Edits to a nanobody designed against HPr

The target is the phosphocarrier protein HPr from Anaerobiospirillum.

Target sequence: MIEVTYKLTDPRGMHARPAGQLVKVLSGFKSSVQLGSGANRVDGKRLLAVMKLAMQQGDDLTLVFEGEDEAEAAKTAEEFLKQNL

Starting nanobody, numbered sequentially along the chain: DVQLVESGGGLVQAGGSLRLSCAASGFTFSDYNMYWGRQAPGKGREWVSGISHDGLMTAYASSVKGRFTISRDNAKNTLYLQMNNLKPEDTALYYCVKGDRKRRPVYGPDLASAYWGQGTQVTVSS

This is the structural model for those sequences.
Amino acid sequence: MIEVTYKLTDPRGMHARPAGQLVKVLSGFKSSVQLGSGANRVDGKRLLAVMKLAMQQGDDLTLVFEGEDEAEAAKTAEEFLKQNL
Amino acid sequence: DVQLVESGGGLVQAGGSLRLSCAASGFTFSDYNMYWGRQAPGKGREWVSGISHDGLMTAYASSVKGRFTISRDNAKNTLYLQMNNLKPEDTALYYCVKGDRKRRPVYGPDLASAYWGQGTQVTVSS
């Protein structure tokens, strides 16, 4: 199990375009991925669930990976977040 | 060359707080992910926390999550660890750690080939 936290930098927060791209990236891995805002955790492979987090610029996004490819999933998510959010 | 100088350790009662600092030199600090590690008496070294080079991504060992906060100041070449609600099991020598490569992961990296400082002792009494 891998847990990381990322502070969002995009002025529009977790808006539909990067949220959709993130969900597609995460869906390419066998590992389960939970995305969170505080105690609220959602399936990171479900776009509508991710959008319901309503995350804003400066919020801390928590990502929890669990599975055979969790290390690669976490690394890929880190790269995506730094370039797109 | 690479130097990592930890400070801020000490003796504190359970429930107390300490703030560790690490002064870094001999490399471009803002290019590297940085870490805190620790070694309890009679135990092996363990990763405690990591922070990305830009400070935007952080990760914590489960035993310290919610109590410890890693941060960095790239203008001062300094890494920090704020430790709150300290427990006797946090008693250890705490090390500032620099990865051997810029792209080591923030979470739970293999730090066997990393650069470790001399450490600062944290002792938590009941």

Every structure and binding outcome here is computed, not measured.

(1) Changing leucine 56 to phenylalanine, methionine 57 to phenylalanine and threonine 58 to methionine is expected to reduce affinity relative to the starting design, the first template. In the template's CDR2, Leu56 rests against target Tyr6, Lys7 and Thr9, Met57 meets target Val4, Tyr6 and Glu78, and Thr58 shares a backbone hydrogen bond with target Thr5. The mutant cannot be placed reliably, perhaps because larger side chains crowd this stretch.

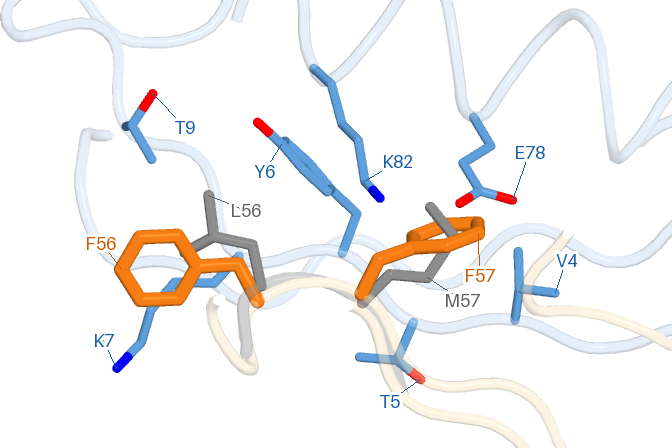
Phenylalanine edits at 56 and 57 (old side chains gray, new orange), with target Val4, Tyr6 and Lys7 in blue. Each close-up shows one of several predicted models, with close polar atoms joined by dashes; the description keeps to bonds found in a majority of the models.

(2) Glycine 108 to arginine leaves predicted affinity essentially unchanged. Neither residue makes a persistent target contact from this CDR3 position, and the template stays.

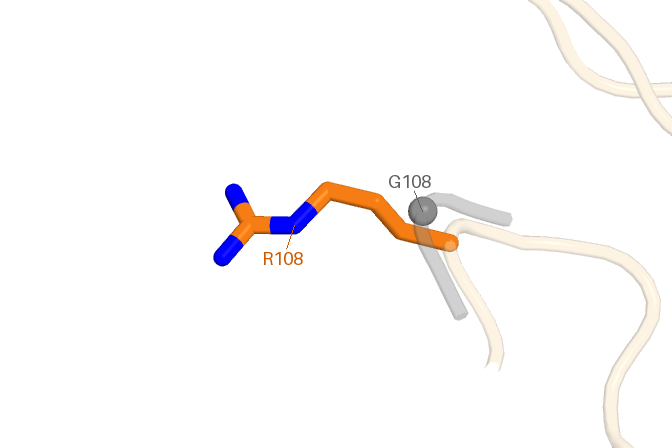
Glycine 108 to arginine, with no target residue near enough to draw.

(3) Together, methionine 57 to leucine, aspartate 100 to proline and lysine 102 to asparagine are expected to reduce affinity. Of the original residues, only Met57 consistently touches the target. Branched leucine may fit there less well, or proline may reshape CDR3, but the mutant's binding mode is uncertain.

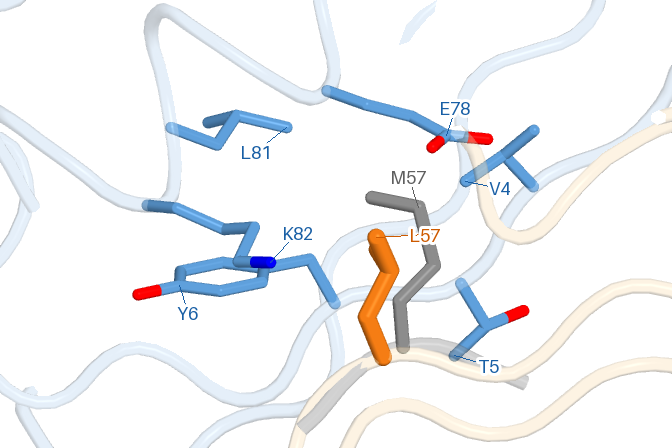
Methionine 57 to leucine, with target Val4, Tyr6 and Glu78.

(4) Histidine 53 to aspartate, in CDR2, is expected to enhance affinity greatly. Both residues only graze target Lys82, so direct contacts do not explain the gain, although attraction between the new carboxylate and the positive lysine is plausible. This mutant becomes the template.

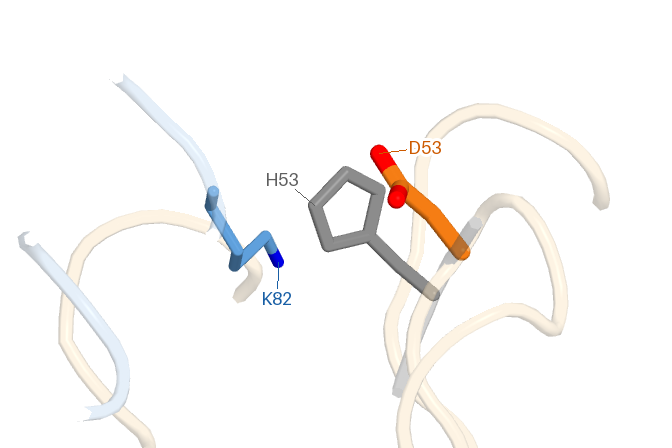
Histidine 53 to aspartate, with target Lys82.

(5) Threonine 58 to alanine is expected to reduce affinity sharply. The backbone hydrogen bond to target Thr5 survives, leaving the loss unexplained by contacts. The template keeps Thr58.

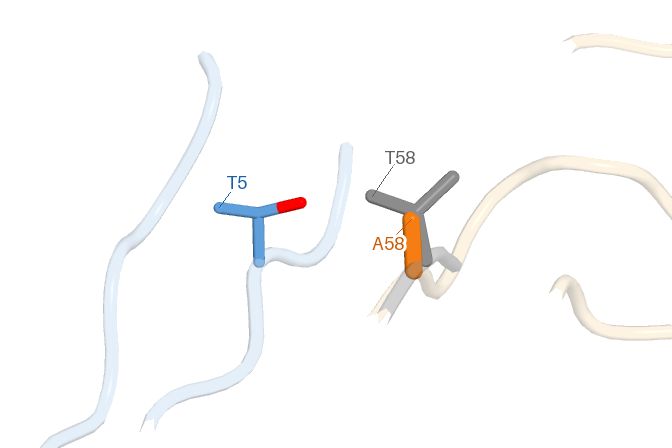
Threonine 58 to alanine, with target Thr5.

(6) Combining asparagine 33 to arginine, aspartate 53 to isoleucine and threonine 58 to isoleucine is expected to reduce affinity greatly. Template Asn33, in CDR1, and Asp53 both brush target Lys82, while Thr58 pairs with target Thr5. No dependable pose emerges, but adding positive charge and removing negative charge near a lysine could be unfavorable.

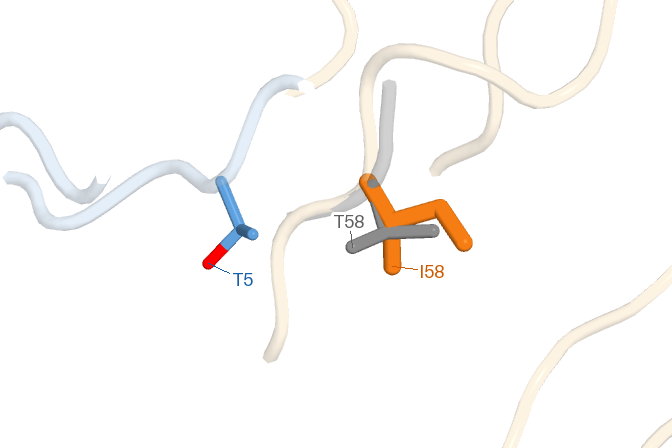
Threonine 58 to isoleucine, with target Thr5.

(7) Glycine 108 to arginine, now on the template carrying Asp53, is expected to reduce affinity. Position 108 again has no lasting target contact before or after, so the contacts offer no reason.

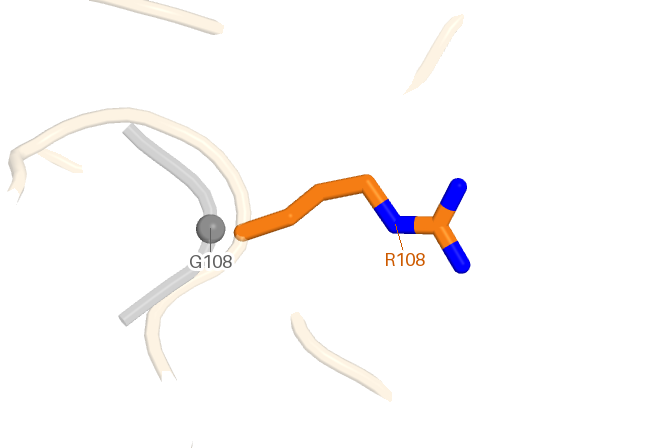
Glycine 108 to arginine, with no target residue within drawing range.

(8) Threonine 58 to alanine, tyrosine 107 to serine and glycine 108 to arginine are jointly expected to enhance affinity. In CDR3, Tyr107 lies against target Ile2, whereas Ser107 hydrogen-bonds through backbone and side chain to Glu78 on a target helix. Arg108 now covers target Ile2 and forms a salt bridge with target Glu70. Ala58 keeps its backbone bond, binder Tyr60 gains one with target Glu3, and binder Ser62 and Lys65 reach target Met1. Since neither Ala58 nor Arg108 helps alone, removing the bulky tyrosine may give arginine access, although Ser107 is not tested separately. All three edits enter the template.

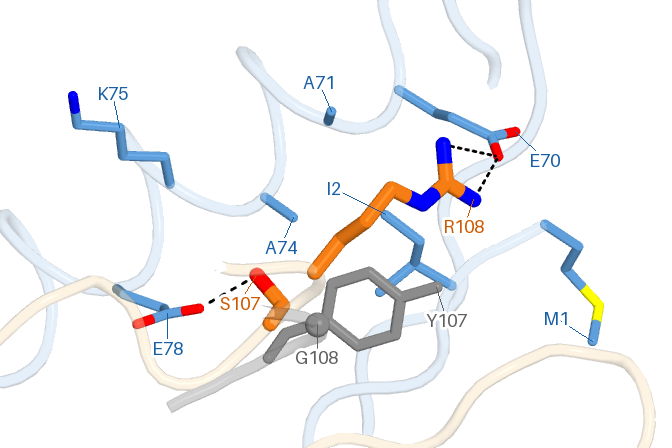
Tyrosine 107 to serine and glycine 108 to arginine, with target Ile2, Glu70 and Glu78.

(9) Proline 105 to arginine, serine 107 to aspartate and arginine 108 to isoleucine are expected to reduce affinity substantially. The mutant has no trustworthy pose, but template contacts suggest mismatched charges. Arg105 would face target Lys75, where proline rests, Asp107 would face target Glu78, and Ile108 cannot form the salt bridge to target Glu70.

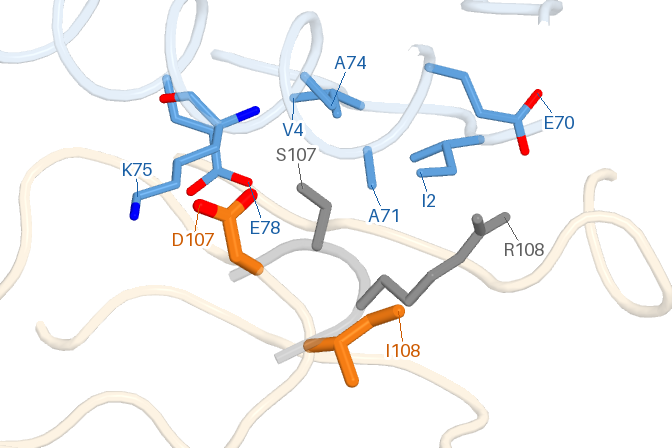
Serine 107 to aspartate and arginine 108 to isoleucine, overlaid on the template's pose, with target Glu70 and Glu78.

(10) On its own, serine 107 to methionine is expected to reduce affinity greatly. The complex is no longer modelled with confidence. Methionine lacks the hydroxyl that bonds to target Glu78, and its length may obstruct the binder's neighboring Arg108.

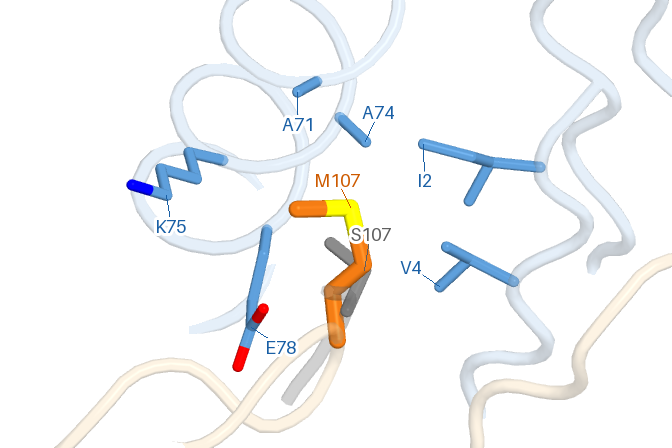
Serine 107 to methionine, with target Ile2, Ala74 and Glu78.

(11) The combination of leucine 56 to aspartate, alanine 59 to histidine and proline 105 to tryptophan is expected to reduce affinity steeply. Template Leu56 contacts target Tyr6 and Lys7, Ala59 meets target Val4, and Pro105 meets target Lys75. Charge or bulk may disrupt these nonpolar contacts, though the mutant's placement is unresolved and no single edit can be blamed.

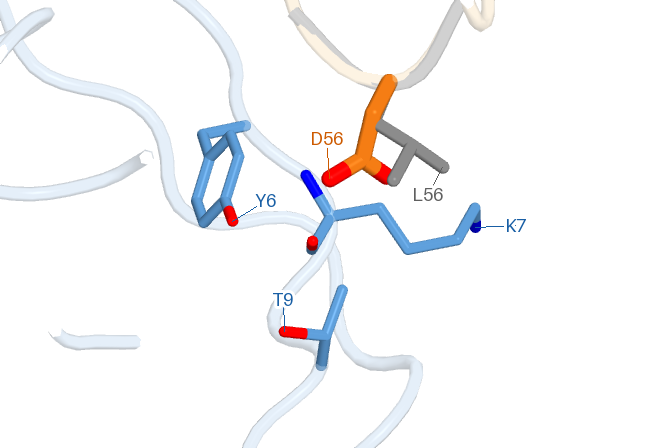
Leucine 56 to aspartate, overlaid on the template's pose, with target Tyr6, Lys7 and Thr9.

(12) With serine 52 to glycine, affinity is expected to stay about the same. A marginal contact with target Lys82 disappears, as do binder Asp54's salt bridge to that lysine and binder Pro105's contact with target Lys75. Binder Lys65 also approaches the like-charged target Arg41. Why these changes cost so little is unclear, and the template retains Ser52.

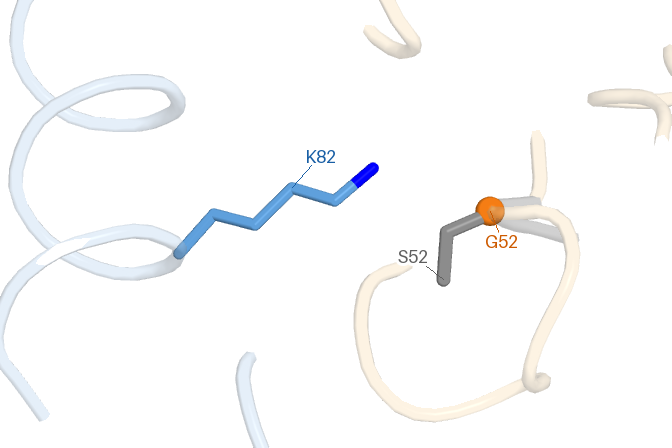
Serine 52 to glycine, with target Lys82.

(13) Changing aspartate 53 to serine, serine 107 to glutamine and arginine 108 to serine is expected to reduce affinity greatly. In the current template, Asp53 and Asp54 both form salt bridges with target Lys82. The mutant loses these and the bridge to target Glu70. Gln107 leaves target Glu78 to touch target Ile2 and Ala74 and hydrogen-bond to the backbone of target Ala71, which apparently does not compensate.

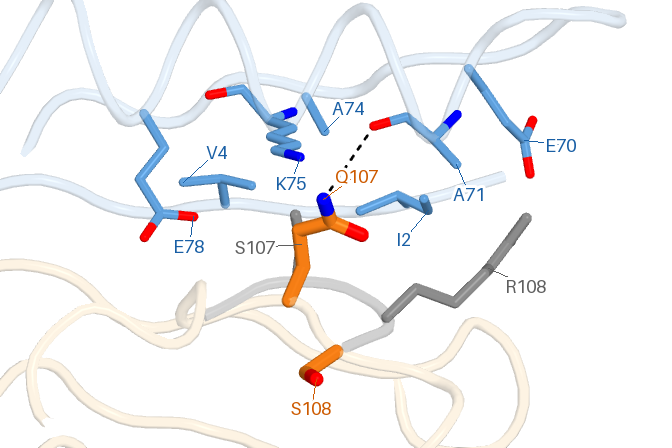
Serine 107 to glutamine and arginine 108 to serine, with target Ile2, Glu70, Ala71 and Glu78.

(14) Methionine 57 to isoleucine, serine 107 to tyrosine and alanine 112 to glutamate are expected to reduce affinity severely. Template Met57 nestles among target Val4, Tyr6, Glu78, Leu81 and Lys82, while Ala112 has no stable partner. Isoleucine may fit poorly between the target's strand and helix, and tyrosine may forfeit serine's bonds to target Glu78, but no reliable pose confirms either idea.

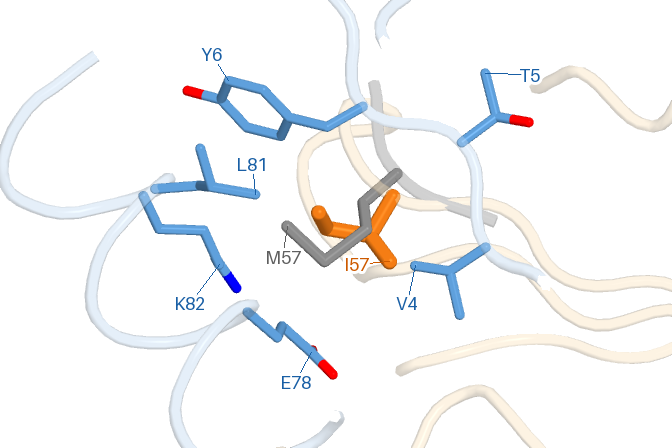
Methionine 57 to isoleucine, with target Val4, Tyr6 and Leu81.

(15) The single edit alanine 59 to leucine is expected to reduce affinity greatly. Leucine still touches target Val4, yet the salt bridges from binder Asp53 to target Lys82 and from binder Arg108 to target Glu70 both break. The extra bulk probably shifts the binder enough to disturb distant contacts.

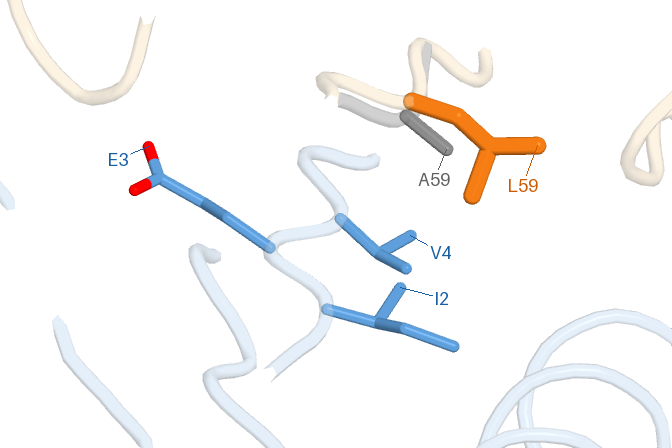
Alanine 59 to leucine, with target Ile2, Glu3 and Val4.

(16) Made together, serine 52 to lysine, alanine 58 to isoleucine and serine 107 to phenylalanine are expected to reduce affinity sharply. The mutant's orientation is uncertain. Lys52 could repel target Lys82, which serine skims, and Phe107 has no hydroxyl for target Glu78. The effect of Ile58 beside target Thr5 cannot be separated.

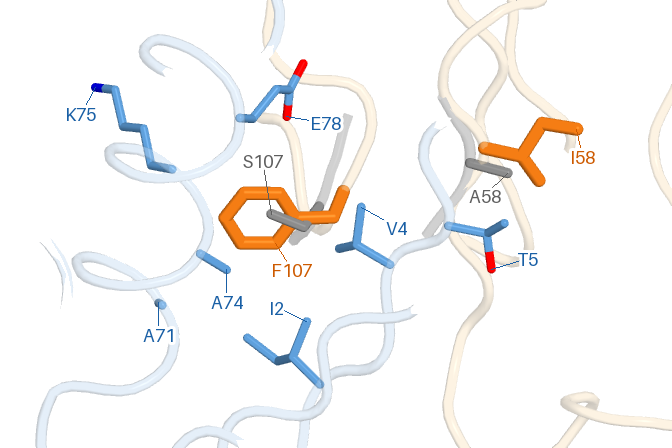
Serine 107 to phenylalanine and alanine 58 to isoleucine, with target Thr5 and Glu78.

(17) Alanine 58 to phenylalanine is expected to enhance affinity. Phe58 keeps the backbone bond to target Thr5 and also lies against that residue, while binder Ser107 gains contact with target Val4. This added packing seems to outweigh the loss of binder Tyr60's bond to target Glu3 and of the contacts with target Met1, as well as binder Lys65's approach to target Arg41. Phe58 joins the template.

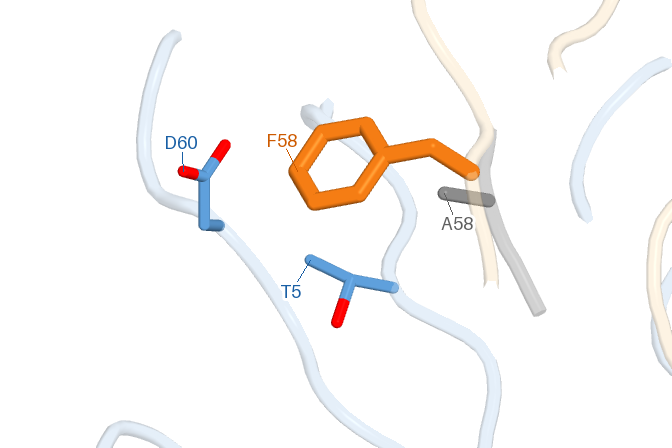
Alanine 58 to phenylalanine, with target Thr5 and Asp60.

Mutant 17 is the best design overall. It differs from the start by Asp53, Phe58, Ser107 and Arg108, which together are expected to enhance affinity greatly, and its interface is modelled with confidence.

Final sequence: DVQLVESGGGLVQAGGSLRLSCAASGFTFSDYNMYWGRQAPGKGREWVSGISDDGLMFAYASSVKGRFTISRDNAKNTLYLQMNNLKPEDTALYYCVKGDRKRRPVSRPDLASAYWGQGTQVTVSS

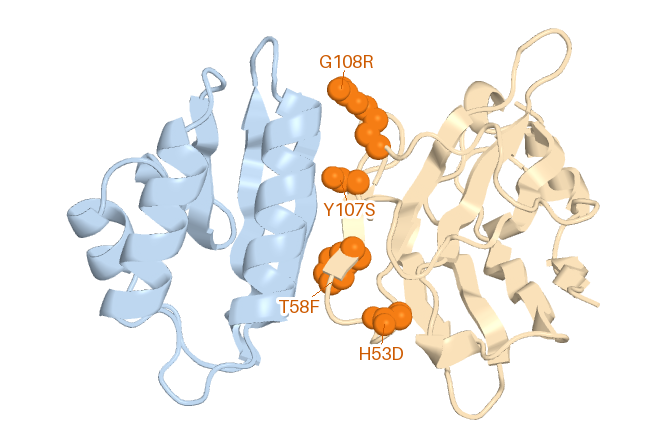
The final complex, with the target pale blue, the binder pale orange and side chains that differ from the start as orange spheres.

The predictions favor a binder whose CDR2 pairs with the target's first strand, through backbone bonds from positions 56 and 58 to target Lys7 and Thr5. Along this stretch they favor nonpolar side chains: Leu56 and flexible Met57 (both replaced only alongside other edits), an aromatic ring at 58 and a small alanine at 59. Complementary charges surround this core, with binder Asp53 and Asp54 at target Lys82, framework Lys65 at target Glu3, and binder Arg108 at target Glu70. In CDR3, Pro105 rests on target Lys75, while Ser107 and the backbone of Val106 hydrogen-bond to target Glu78. Arginine at 108 is favored only in designs that also carry the small, polar serine at 107.

The predictions disfavor added bulk at 59 and larger replacements for Ser107. Less certainly, since the evidence comes from combined edits, they also disfavor like charges facing target Lys75, Glu78 or Lys82.